A phenylalanine in a loop near the target's C-terminus lay at the centre of the site, flanked by leucines, with lysines and acidic residues farther out. The target was a glycerol dehydratase reactivase beta/small subunit family protein from Cetobacterium sp., and the binder was an 83-residue minibinder.

Target sequence: MEKHISIVILKNSEVFFDDNLKNILYGIEEEGIPFVVEDRKEMDSDVLGNEASQISKLDVGIGIGINSITLYHEKLEFGKALFKLTLKEKRERYRALGINSARLIKGVYFKLDGWEVNG

Starting binder: MSIEQRAIDFADEILRNSGIDEIAQRLYSKVVYAALRYGALRDDGDEDAEESLETLVEAVDEFAEEYGQEEIAEQFREIVRNQ

The binder's second helix surrounded that phenylalanine, target Phe110, with Tyr28, Ser29, Val32 and Tyr33, while its first helix met target Glu77, Lys80 and Val117. Each step altered the parent sequence, meaning the best design so far, and only improvements were carried forward. However plausible, the structures and binding effects were all computed, never measured.

In the model, L36K appeared to leave the binder far worse at binding the target. Binder Leu36, in the second helix, had rested against target His73, and the lysine variant could not be placed reliably. A positive charge near target Lys75 may have been unwelcome.

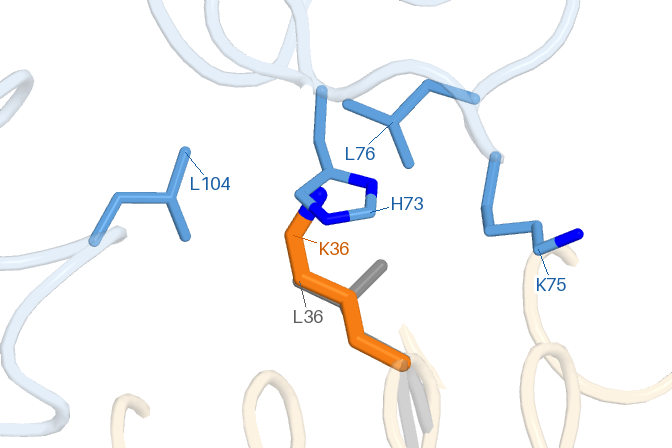
L36K laid onto the parent's pose, with the old side chain gray, the new one orange, and target His73, Lys75, Leu76 and Leu104 blue. Only one of the repeated predictions is pictured each time, with dashes for its possible hydrogen bonds; the description keeps to bonds found in a majority of the models.

The next step was Q5L/R26F/G39A/D43S, and predicted affinity worsened sharply. Binder Leu5 could not make glutamine's hydrogen bond to the backbone of target Glu77, and the binder's first two residues also let go of Glu77. Ser43 replaced a salt bridge to target Lys75 with a hydrogen bond. These losses perhaps outweighed Ala39's closer fit against Lys75, while Phe26 stayed on target Tyr109.

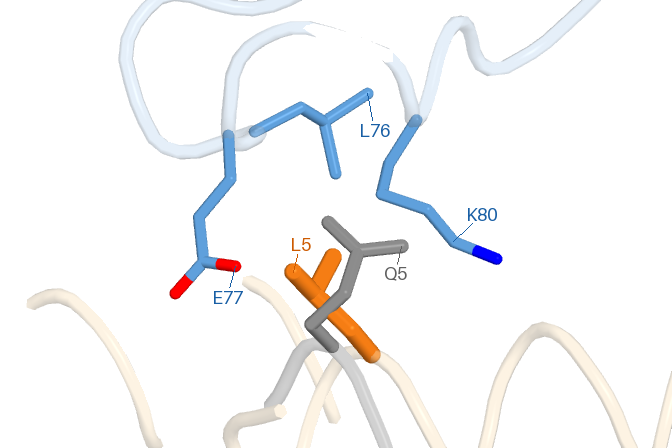
Q5L beside target Leu76, Glu77 and Lys80.

Computed binding after I8L was about the same. Binder Ile8, in the first helix, had only grazed target Leu76 and Leu82, and leucine grazed Leu76 alone. Met1's contact and Gln5's hydrogen bond with target Glu77 disappeared at no evident cost.

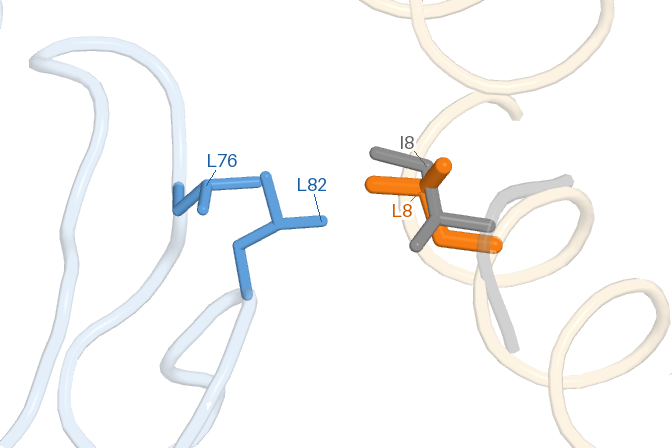
I8L with target Leu76 and Leu82.

Against the target, M1H/I8F/V32W/D43E was predicted to perform far worse than the parent sequence. Binder Trp32 added target His73, Leu76 and Leu104 to valine's partners, Phe8 met Leu76, His1 hydrogen-bonded to Glu77, and Glu43 kept the Lys75 salt bridge. However, binder Ser2 and Gln25 lost hydrogen bonds, and Tyr28 left target Phe83. The added bulk may have disturbed the wider fit.

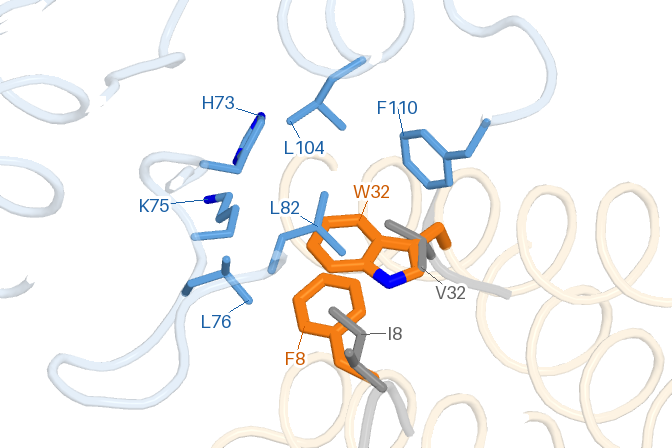
V32W and I8F among target His73, Leu76, Leu82, Leu104 and Phe110.

R26Y/S29W/Y33L/A40V yielded a much looser predicted binder, with no dependable pose. Binder Ser29 had hydrogen-bonded to the backbone of target Phe110, and Tyr33 to that of Arg103 and Val108. Leucine has no side-chain donor and tryptophan probably crowded the serine's space, though neither replacement was tested alone.

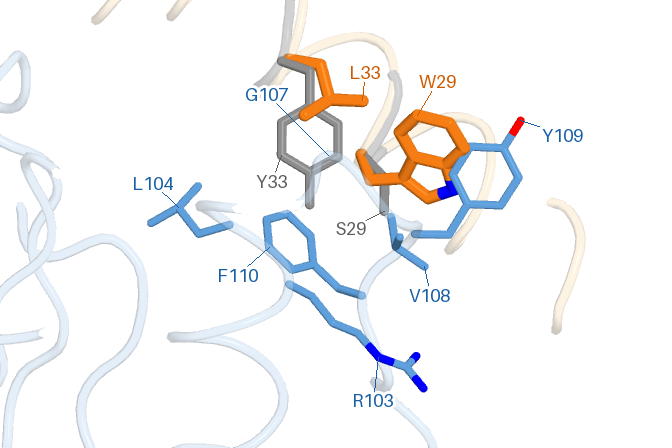
Y33L and S29W laid onto the parent's pose, near target Arg103, Val108, Tyr109 and Phe110.

M1D/Q25R/Y28W/Y33E appeared in the model to leave binding far worse, and the complex was again uncertain. Binder Tyr33 had covered target Leu104 and Phe110, a nonpolar surface likely to suit glutamate poorly. Enlarging Tyr28 against target Phe83, or disturbing Gln25's hydrogen bonds to target Leu112 and Asp113, could also have contributed.

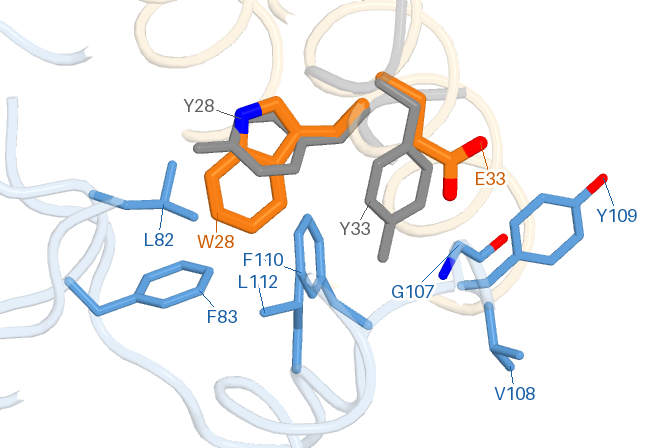
Y33E and Y28W laid onto the parent's pose, near target Phe83, Val108, Phe110 and Leu112.

Then came D12N/I20N/Q25E/Y38F, and predicted affinity was maintained. In a binder loop, Asn20 traded packing against target Leu112 and Trp115 for a hydrogen bond to the Trp115 backbone. Glu25 bonded to the backbone of target Leu112 and Asp113, but brought its charge near that aspartate. Asn12 reached target Val117, while position 38 stayed outside the interface. Gains and losses may have cancelled.

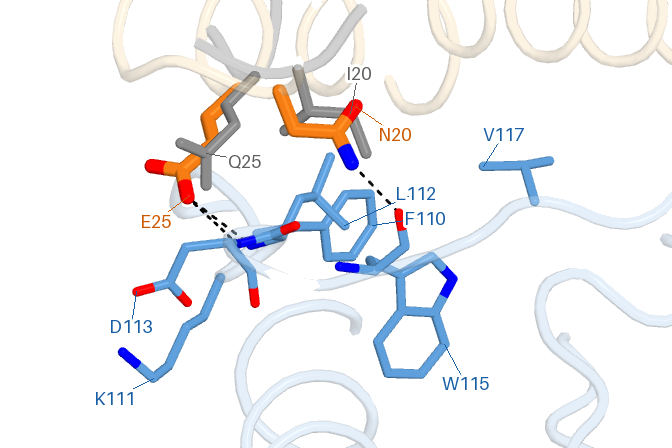
Q25E and I20N with target Leu112, Asp113 and Trp115.

Modelled binding after R16K was essentially unchanged. Binder Arg16 had leaned on target Val117, which lysine only brushed, suggesting that this contact contributed little.

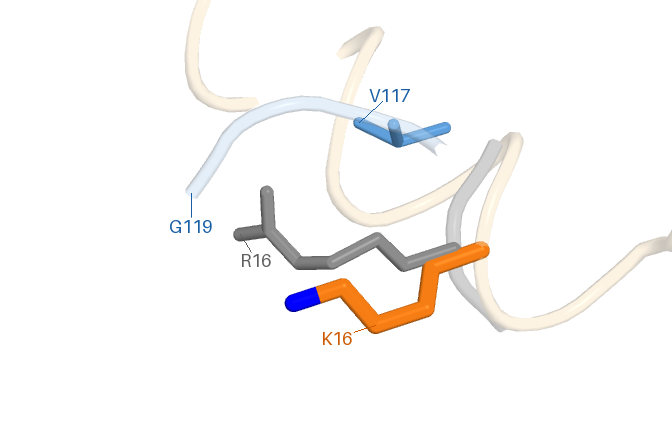
R16K near target Val117 and Gly119.

The M1Q/D12K/Q25E/Y28F variant performed better than the parent sequence in the prediction, and took its place. Binder Asp12 had lacked a steady partner, whereas the longer Lys12 lay against target Leu82 and hydrogen-bonded to the backbone of Ala81 and Leu82, whose carbonyls suit an ammonium group. Phe28, without the hydroxyl, kept target Phe83 and Phe110 and added nonpolar Leu112. Glu25 made the backbone bonds seen earlier, and Gln1 remained on target Glu77. Lys12 and Phe28 were plausible contributors, but neither was isolated.

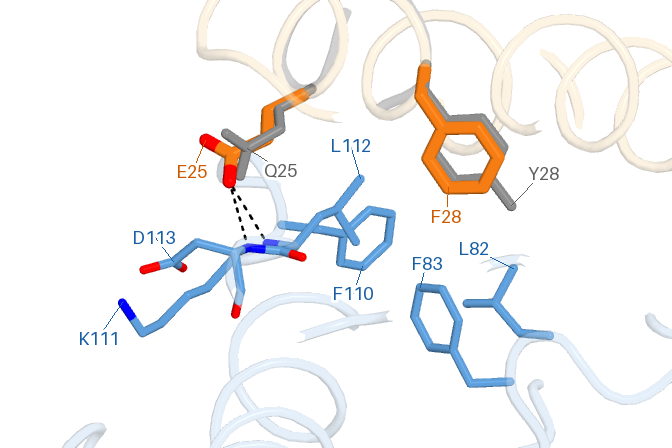
Q25E and Y28F with target Phe83, Phe110, Leu112 and Asp113.

R26K, applied to this new parent, yielded an equivalent predicted binder. Arginine and lysine both lay against target Tyr109, presumably because either long side chain could cover the ring.

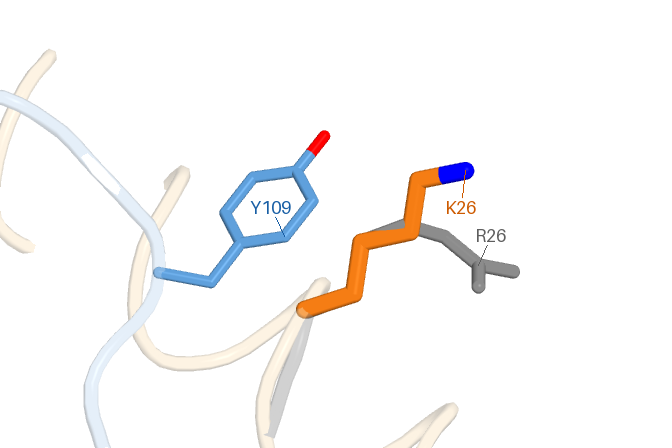
R26K beside target Tyr109.

In the model, Q5D left the binder no better or worse. Binder Asp5 retained the hydrogen bond to the backbone of target Glu77 and the packing against Glu77 and Lys80. That nearby lysine may have offset repulsion between the two acids.

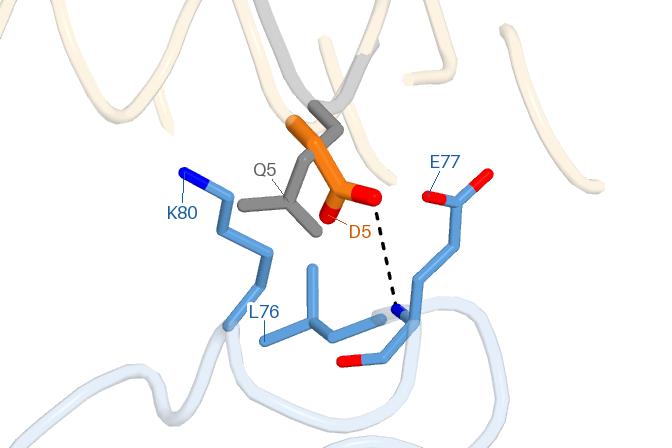
Q5D with target Leu76, Glu77 and Lys80.

S2G followed, and computed affinity held steady. Binder position 2 hydrogen-bonded to target Glu77 through its own backbone, which glycine could do equally well.

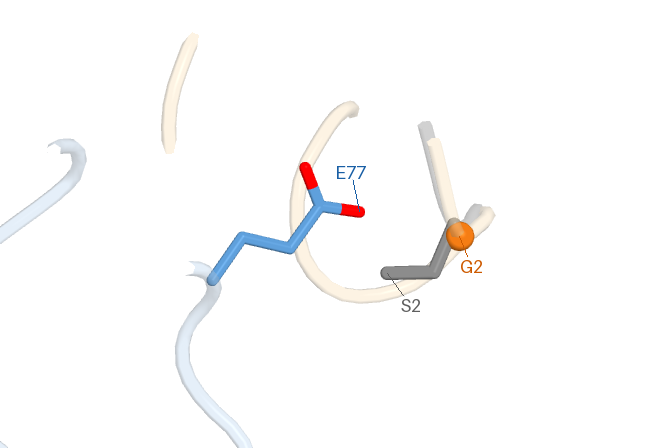
S2G beside target Glu77.

Predicted binding after L36S was much weaker. The short, polar serine scarcely reached target His73, and binder Gln5 and Asp9 lost contacts with target Glu77 and Lys80. Together with L36K, this suggested that position 36 needed nonpolar bulk to seat the helix.

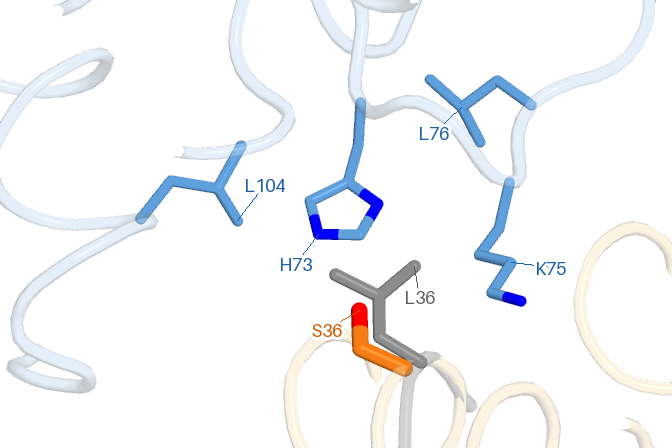
L36S among target His73, Lys75, Leu76 and Leu104.

The E25A variant was predicted to perform on par with the parent sequence. Alanine still touched target Leu112, but gave up both the backbone hydrogen bonds and the like charge near target Asp113. Those bonds may have been worth little more than the repulsion cost.

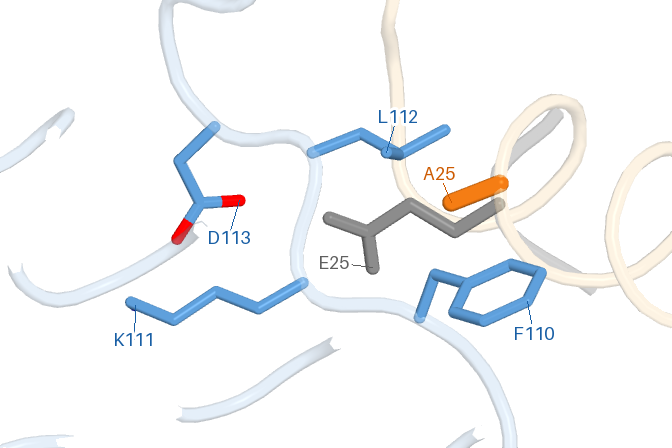
E25A with target Phe110, Lys111, Leu112 and Asp113.

Y33H yielded a tighter predicted binder and was carried forward. The smaller ring kept target Leu104, Gly107 and Phe110 and the hydrogen bond to the Val108 backbone, while losing the bond to Arg103. Binder Leu36 now also reached target Leu104. The gain belonged to this single replacement, perhaps because histidine let the helix settle better while still offering a ring and a donor.

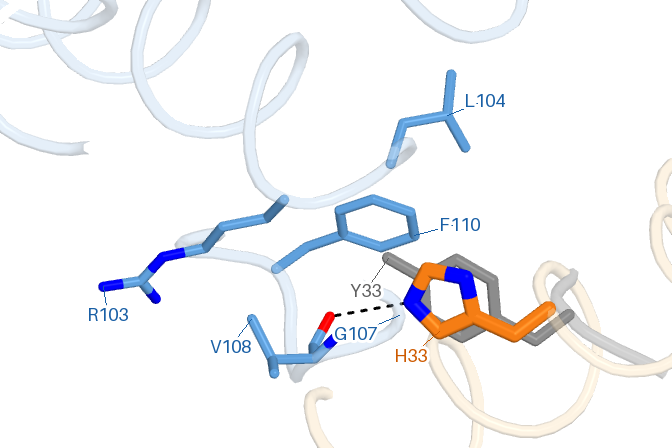
Y33H among target Arg103, Leu104, Gly107, Val108 and Phe110.

I20R/R26P/H33R/D43E appeared to leave the modelled binder far worse at binding. Binder Arg20 and Pro26 had no steady partners, and Arg33 retained only target Gly107, although Glu43 preserved the salt bridge. The binder shifted, bringing its Ile23 against target Phe83, Ala96 and Leu97. Charges at nonpolar contacts and a proline in the helix were each possible causes.

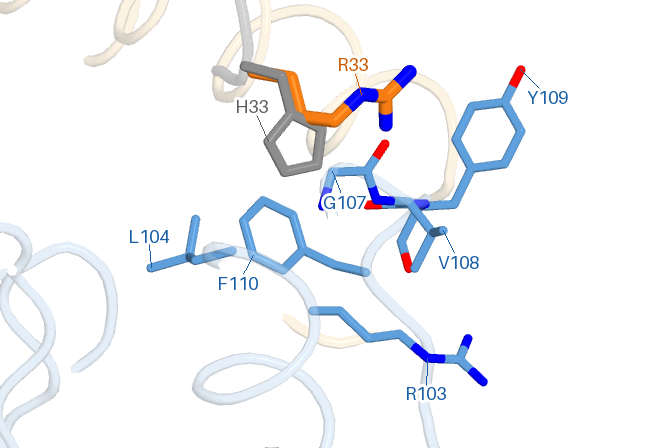
H33R with target Leu104, Gly107, Val108 and Phe110.

With F10L/K12F/I20V/G39A, expected affinity was maintained. Binder Phe12 exchanged lysine's hydrogen bonds for packing across target Leu82, Phe83 and Trp115, apparently another workable use of that position. Val20 kept isoleucine's partners, Ala39 touched target Lys75, and position 10 remained away from the target.

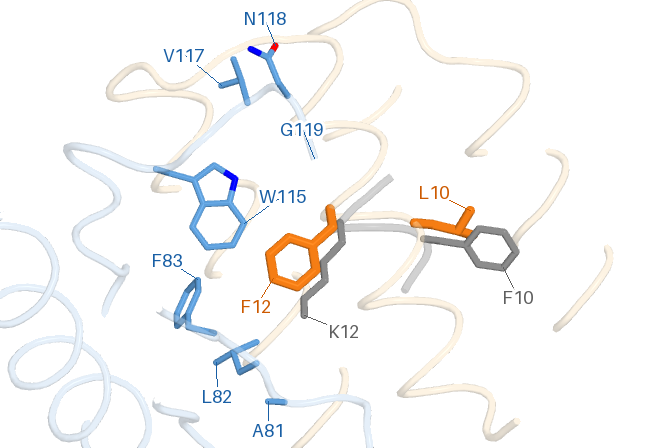
K12F and F10L with target Ala81, Leu82, Phe83 and Trp115.

Computed binding after Q1D/I8V/R16K/R26Q was about the same. Binder Asp1 gained a salt bridge to target Lys80 but sat near acidic Glu77, possibly an even trade. Val8 remained marginal, while Lys16 and Gln26 rested on target Val117 and Tyr109 respectively.

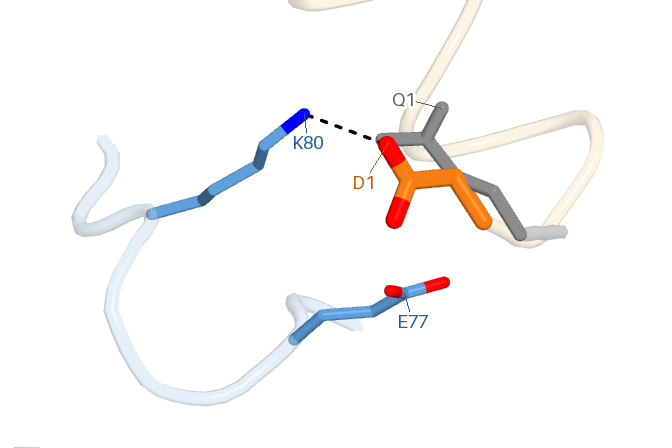
Q1D near target Glu77 and Lys80.

Against the target, Q1E was predicted to match the parent sequence. Binder Glu1 kept glutamine's packing against target Glu77 and, like aspartate, combined attraction to Lys80 with repulsion from Glu77, supporting the idea that the two effects cancelled.

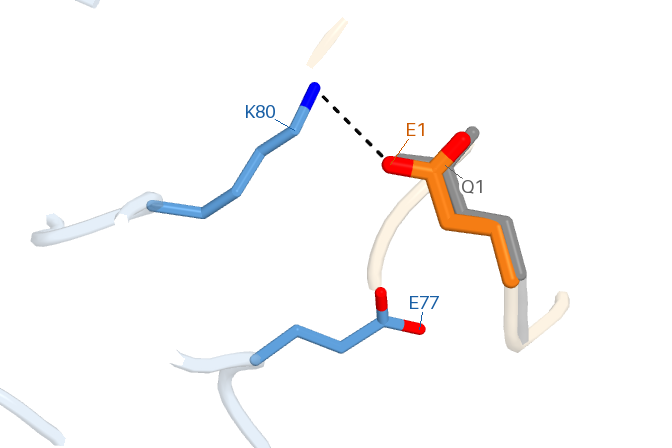
Q1E near target Glu77 and Lys80.

The best design overall carried M1Q/D12K/Q25E/Y28F/Y33H. It was predicted to bind far better than the starting binder, with a confidently modelled interface.

Final binder: QSIEQRAIDFAKEILRNSGIDEIAERLFSKVVHAALRYGALRDDGDEDAEESLETLVEAVDEFAEEYGQEEIAEQFREIVRNQ

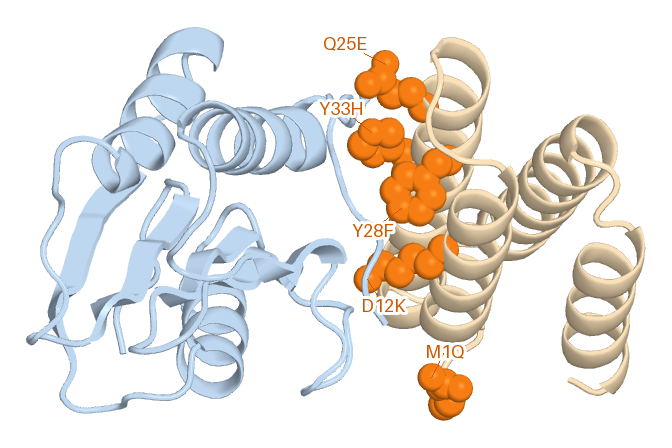
The whole final complex, with the target pale blue, the binder pale orange and the side chains that differ from the start as orange spheres.

The predictions favored an interface carried by the binder's second helix, with Phe28, Ser29, Val32 and His33 gathered around target Phe110. The clearest evidence supported a compact, hydrogen-bonding ring at binder position 33 and a nonpolar side chain such as leucine at 36, against target His73 and Leu104. Grouped replacements pointed less firmly to phenylalanine at 28, small side chains at 29 and 32, lysine or phenylalanine at 12, and an acid at 43 facing target Lys75.

Binder positions 1, 2, 5, 8, 16, 25 and 26 each tolerated some variation, and new salt bridges offered no evident gain when a like charge sat alongside. The predictions argued against lysine or serine at 36 and, from combined replacements only, against tryptophan at 28, 29 or 32, proline at 26, and leucine, glutamate or arginine in place of the ring at 33.